Interviewer: The target is a bacterial polymerase beta nucleotidyltransferase domain-containing protein, or one domain of it: MADTQLIEKLRRAAAVFEGTGVLAAYAFGSRITGRPRPDSDCDVGYFRELSAAPDPLPFREEMRLADVLSQAAGVEVDLRDLSDAPLEARGRAVEEGVRLFSGDDVRRVGLERDLLARYHDYKDAFRHMHELRLRSGAGRRTH

The starting design is a 77-residue minibinder: GRPRLLRFAYRFIRRQLRDEHSGRYPPPLDLDTFPARFDLSDLDDEDNAERFLRYIAQLAEKTGDPRYRELLRVLRE

A model of the two together, with the target as the first chain:
Amino acid sequence: MADTQLIEKLRRAAAVFEGTGVLAAYAFGSRITGRPRPDSDCDVGYFRELSAAPDPLPFREEMRLADVLSQAAGVEVDLRDLSDAPLEARGRAVEEGVRLFSGDDVRRVGLERDLLARYHDYKDAFRHMHELRLRSGAGRRTH
Amino acid sequence: GRPRLLRFAYRFIRRQLRDEHSGRYPPPLDLDTFPARFDLSDLDDEDNAERFLRYIAQLAEKTGDPRYRELLRVLRE
Repeated sequence: MADTQLIEKLRRAAAVFEGTGVLAAYAFGSRITGRPRPDSDCDVGYFRELSAAPDPLPFREEMRLADVLSQAAGVEVDLRDLSDAPLEARGRAVEEGVRLFSGDDVRRVGLERDLLARYHDYKDAFRHMHELRLRSGAGRRTH
Repeated sequence: GRPRLLRFAYRFIRRQLRDEHSGRYPPPLDLDTFPARFDLSDLDDEDNAERFLRYIAQLAEKTGDPRYRELLRVLRE
């Protein structure tokens, strides 16, 4: 219930992403999938539309976006550019997260489909190689 | 405010270093490795904040990555 109100506040504020070159943004992490402490940050990750925004946003712009989201949410938002993040981080944000913003639904659906296919192949390949090798439980995490 | 900007910078740098070093931070702090030793609340102290700014300047110099210079400029305004 508290997470629902947080998500709605973030979705209202996510209009701040319009015109920035951001294609999509997601809330994730402990406030979405876990049991957050009262002072936990809210993780928000975003993907740039690389044809229009091939370079990272200037820090002033990224900080401004984080400040707007934090003020609207009433908690500190840890804003992260996921465009160049490792596959696992990108995949978890999309699969386990909640979408806050879509700047172009067609391009966003394509991004999500391509990313999740690669992410699931990665997880399947990792699990298969792990089973062939032996025993460690570290490769069988669930979320 | 200024504490929020310092915390933003701290998180950015930790993620950059983690990505380059497979999720490990640099060794415990001396002047050259300051952020590895303490949490975000330590940056509320003026002396620690100044040490952090010097650490960013060292990163900019050693790596040549222009994003560290940009970050330092933003933090000093």

Where do they meet?

Designer: The binder's first and fourth helices face a target helix carrying Phe59, Arg60, Glu62 and Met63, along with the target's nearby Asp41, Glu76, Asp78 and Arg80. All the structures and binding effects we discuss are computed, not measured.

Interviewer: Each mutant changes the binder and is compared with the parent sequence, the best design so far. What about Arg18Ala? Arg18 sits near the target's Arg80, another positive charge.

Designer: Computed binding stays about level. Alanine makes no steady contact, and any repulsion it relieves is probably minor.

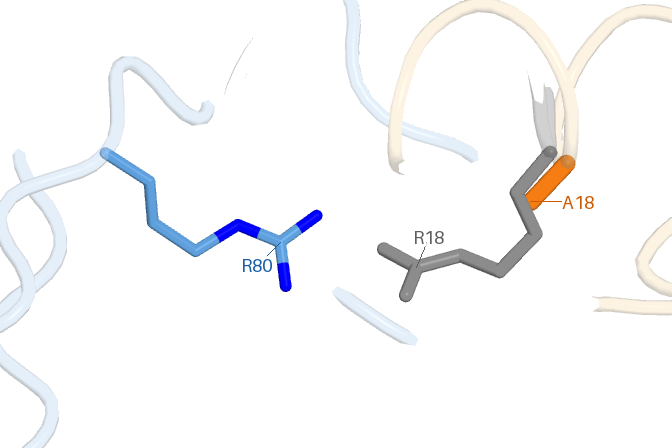
Arg18Ala near target Arg80, with the old side chain gray, the new one orange and target residues blue. In every panel, a dashed line is a polar contact in that particular model; a bond that most other predictions lack is treated as absent in the text.

Interviewer: Arg7, also on the first helix, forms a salt bridge with the target's Glu76. What does Arg7Lys do?

Designer: Predicted affinity hardly moves. Lysine keeps the charge but finds no lasting partner, so that bridge seems dispensable here.

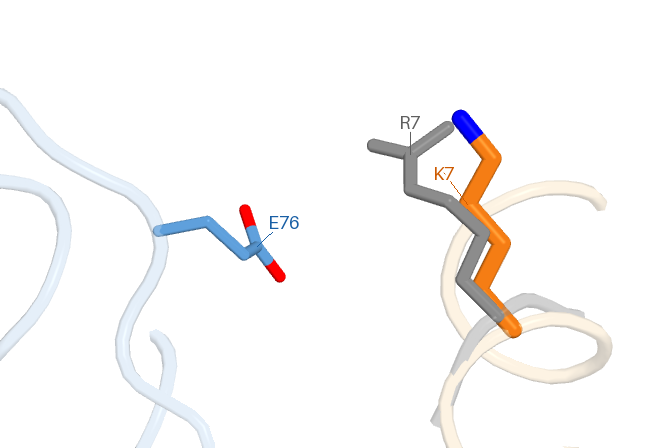
Arg7Lys beside target Glu76.

Interviewer: Arg4Leu replaces a salt bridge to the target's Asp67 and a hydrogen bond to its Ser70.

Designer: There is no real change in computed binding. Leucine simply rests against Asp67, suggesting that those polar links add little. The parent sequence stays.

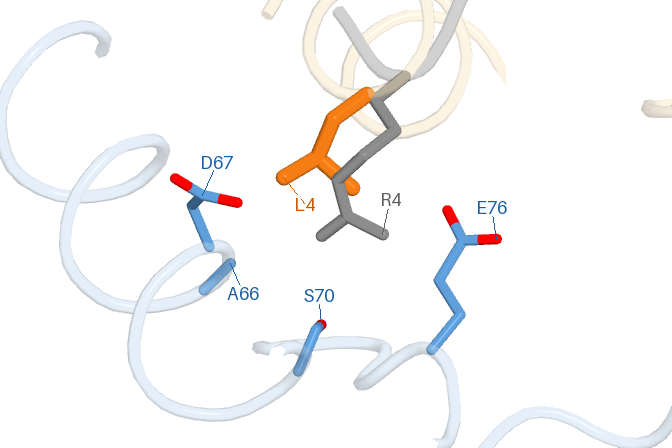
Arg4Leu with target Ala66, Asp67, Ser70 and Glu76.

Interviewer: The binder's Phe12 packs against the target's Phe59. How does Phe12His fare?

Designer: Predicted affinity decreases, and the mutant cannot be placed reliably on the target. Histidine is smaller and more polar, probably a poorer partner for a hydrophobic ring.

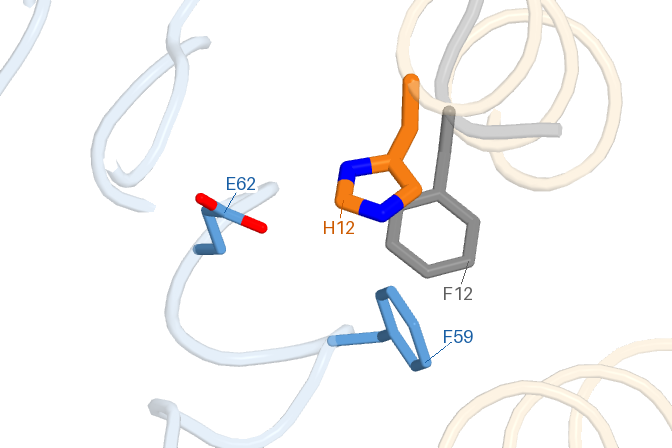
Phe12His with target Phe59 and Glu62.

Interviewer: And Arg11Tyr? Arg11 forms salt bridges with the target's Asp41 and Glu76 and lies against Asp78.

Designer: Computed binding goes down, leaving the binder's position uncertain. A neutral tyrosine presumably cannot replace a positive charge among three acidic residues.

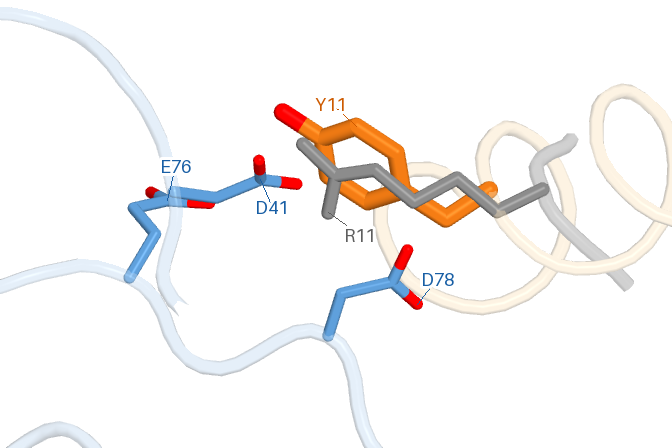
Arg11Tyr with target Asp41, Glu76 and Asp78.

Interviewer: Phe12Val swaps the ring touching the target's Phe59 for a small, branched side chain.

Designer: Predicted affinity decreases, with no dependable arrangement of the complex. Valine is hydrophobic, so that property alone seems insufficient. It may lack the reach or the flat face.

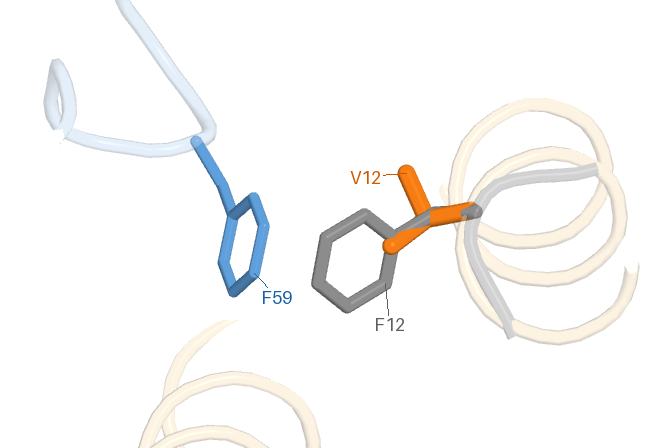
Phe12Val beside target Phe59.

Interviewer: What about Phe8Leu? The binder's Phe8 lies against the target's Phe59, Glu62 and Met63.

Designer: Down goes computed binding, and no clear binding mode emerges. Leucine may fit this surface less well than a flat ring. We still have the starting design as the parent sequence.

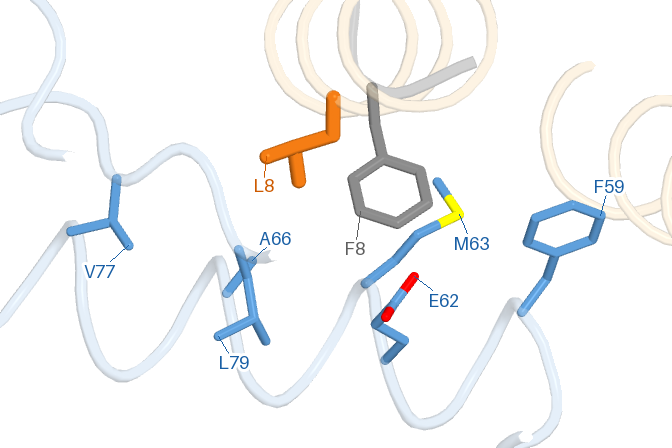
Phe8Leu with target Phe59, Glu62, Met63, Ala66, Val77 and Leu79.

Interviewer: Arg15 forms a salt bridge with the target's Asp78 and a hydrogen bond to its Leu79 backbone, while pressing against the like-charged Arg80. What happens with Arg15Asn?

Designer: Predicted affinity increases, and this becomes the parent sequence. Asn15 hydrogen-bonds to Asp78 and still touches Arg80. The binder shifts, bringing its Arg14 into salt bridges with Asp41 and Asp78. Its Arg7 lets go of Glu76, its Glu70 loses a hydrogen bond to the Phe59 backbone, and its Arg18 moves away from Arg80. Less repulsion and the new Arg14 bridges plausibly outweigh the losses.

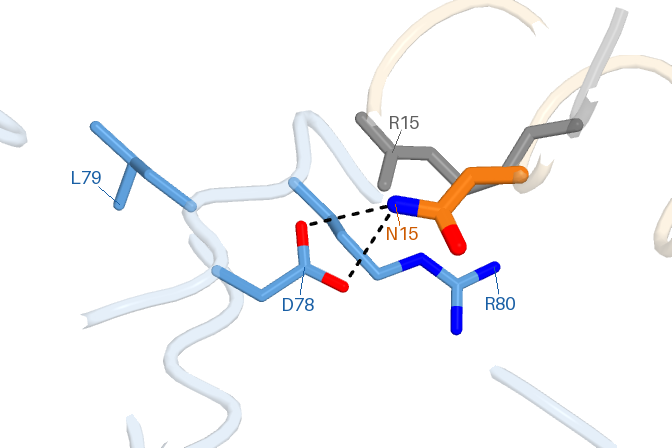
Arg15Asn with target Asp78, Leu79 and Arg80.

Interviewer: On the binder's fourth helix, Arg67 packs against the target's Pro56 and Phe59. What does Arg67Phe give?

Designer: Computed binding goes down sharply, and the placement becomes unreliable. Arginine's long, flexible chain may fit where a rigid ring cannot, though the contacts don't settle the cause.

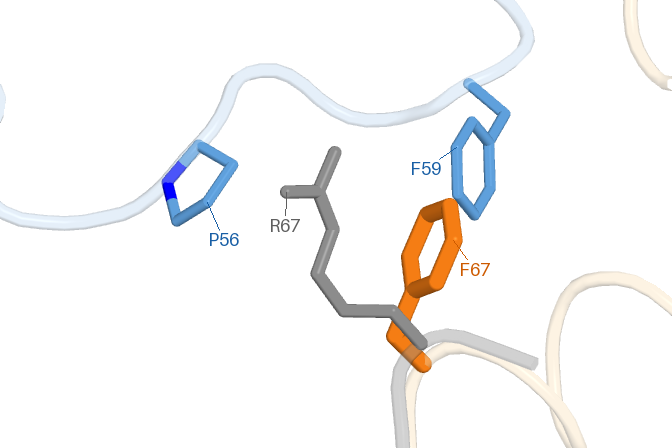
Arg67Phe, overlaid on the parent sequence's pose, with target Pro56 and Phe59.

Interviewer: Phe12Trp puts a larger ring in place of the one against the target's Phe59.

Designer: Predicted affinity increases, so Trp12 is carried forward with Asn15. It still packs against Phe59, and the binder's Arg11 now also rests on the target's Asp41. Taken with histidine and valine, this suggests that the position favors a broad, largely hydrophobic aromatic face.

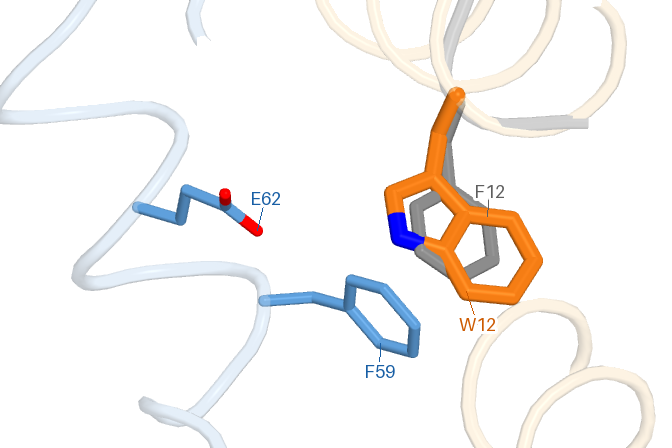
Phe12Trp with target Phe59 and Glu62.

Interviewer: Glu77, at the binder's tail, forms a salt bridge with the target's Arg60. And Glu77Ile?

Designer: Computed binding is much the same, so glutamate stays. Isoleucine only grazes Arg60. A bridge at a chain end may be too mobile to matter much.

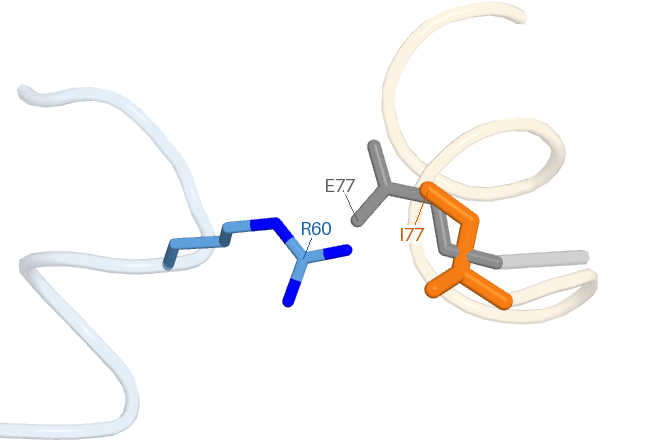
Glu77Ile beside target Arg60.

Interviewer: Leu5, on the binder's first helix, packs against the target's Met63. What about Leu5Arg?

Designer: Here predicted affinity increases greatly, and Arg5 joins the parent sequence. It keeps the Met63 contact but sits near the target's positive Arg60, so its own contacts don't explain the gain. Elsewhere on the binder, Arg7 regains its bridge to Glu76, Phe8 reaches Ala66, and Val74 moves from Arg60 to Met63. The benefit may come from these adjustments.

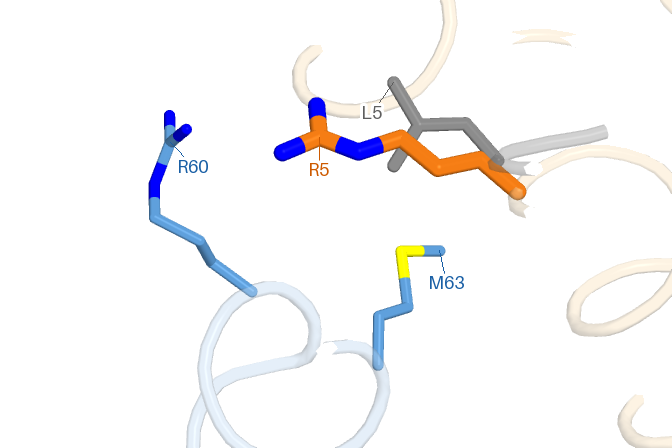
Leu5Arg with target Arg60 and Met63.

Interviewer: The binder's Phe8 now touches the target's Phe59, Glu62, Met63 and Ala66. How does Phe8His compare?

Designer: It leaves computed binding about where it is, and phenylalanine stays. Histidine packs against Glu62 and Met63 and hydrogen-bonds to Glu62, perhaps offsetting the lost Phe59 and Ala66 contacts. The binder's Arg7 also settles against Glu76, while Arg14 loses its bridge to Asp41 and Asn15 its hydrogen bond to Asp78. A flat ring may be what counts, although Phe8Leu comes from a different parent sequence.

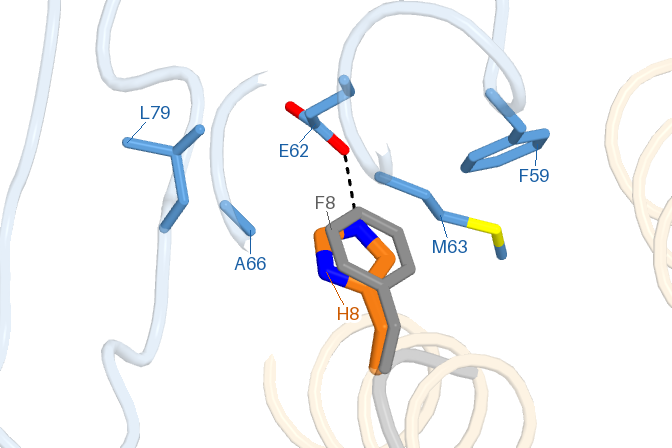
Phe8His with target Phe59, Glu62, Met63, Ala66 and Leu79.

Interviewer: Asp32Ala changes a binder loop residue with no steady target contact.

Designer: Predicted affinity holds about steady. Alanine makes no lasting contact either, as expected away from the interface.

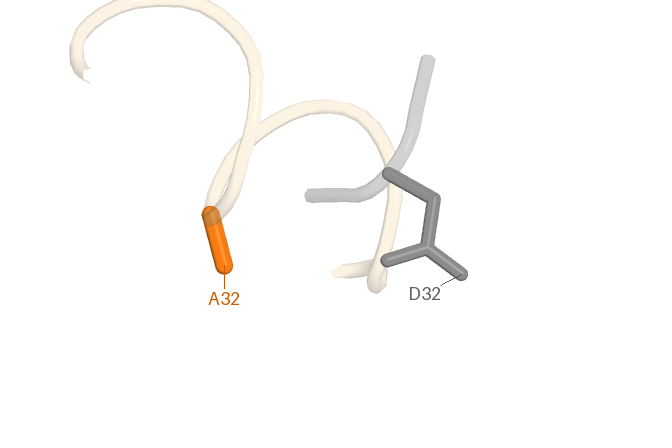
Asp32Ala, with the old binder overlaid on the new pose and no target residue close enough to draw.

Interviewer: Its neighbor Thr33 has no regular partner on the target either. What does Thr33Glu do?

Designer: Computed binding is essentially unchanged. The added charge finds no partner, probably because it is too far away.

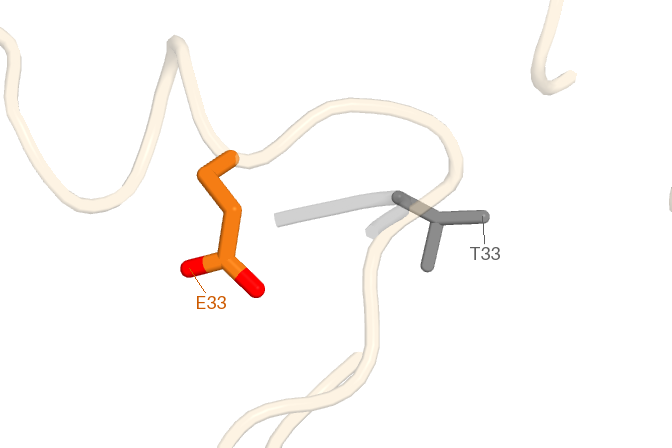
Thr33Glu, with the old binder overlaid on the new pose and no target residue within drawing range.

Interviewer: The binder's Ser22, in a loop, just brushes the target's Pro86. And Ser22Trp?

Designer: Predicted affinity is about the same, so serine stays. Tryptophan packs against the target's Pro86 and Glu88 and hydrogen-bonds to Glu88. Extra contact at this edge apparently brings little net benefit.

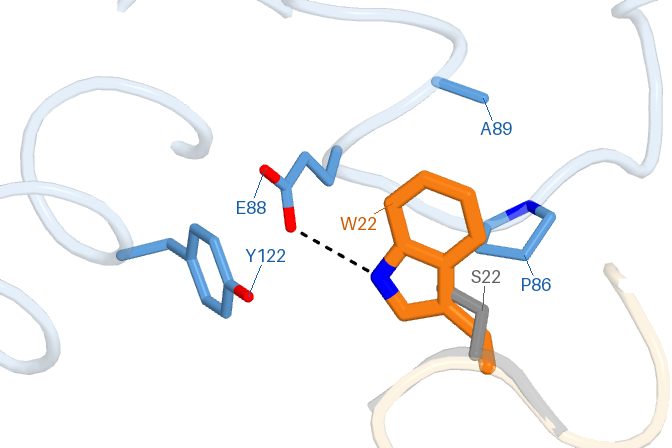
Ser22Trp with target Pro86, Glu88, Ala89 and Tyr122.

Interviewer: Which design comes out best overall?

Designer: Leu5Arg/Phe12Trp/Arg15Asn has a confidently modelled interface and far higher predicted affinity than the start. Its sequence is: GRPRRLRFAYRWIRNQLRDEHSGRYPPPLDLDTFPARFDLSDLDDEDNAERFLRYIAQLAEKTGDPRYRELLRVLRE

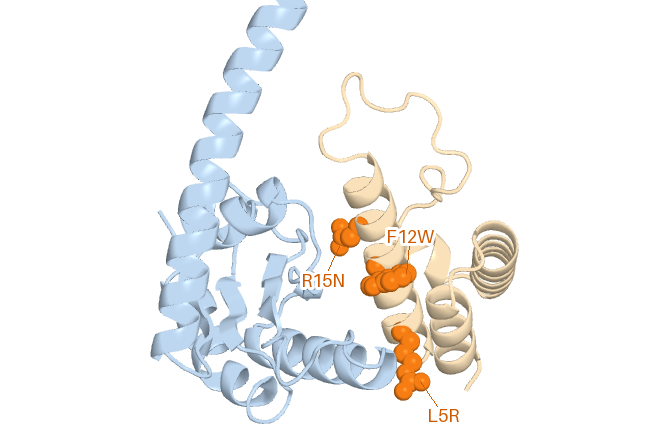
The final complex, with the target pale blue, the binder pale orange and the Leu5Arg/Phe12Trp/Arg15Asn side chains as orange spheres.

Interviewer: So what does this target want from a binder?

Designer: The predictions favor surrounding the target's Phe59, using binder residues 8, 12, 67, 70 and 71. They prefer tryptophan at 12, a flat ring at 8, and arginine over phenylalanine at 67. Beside the target's Met63, they strongly prefer arginine to leucine at 5, for unclear reasons.

The target's acidic patch of Asp41, Glu76 and Asp78 appears to want positive partners, supplied by the binder's Arg11 and Arg14. Next to the target's Arg80, neutral, polar Asn15 is favored over arginine. The binder's Asp19 pairs with Arg80, though neither it nor Arg14 is tested by mutation.

The predictions argue against shrinking residue 12, placing leucine at 8, or replacing Arg11 or Arg67 with an aromatic ring. The changes tried at binder positions 4, 7, 18, 22, 32, 33 and 77 make little difference to computed binding, even when they break a salt bridge or add contacts.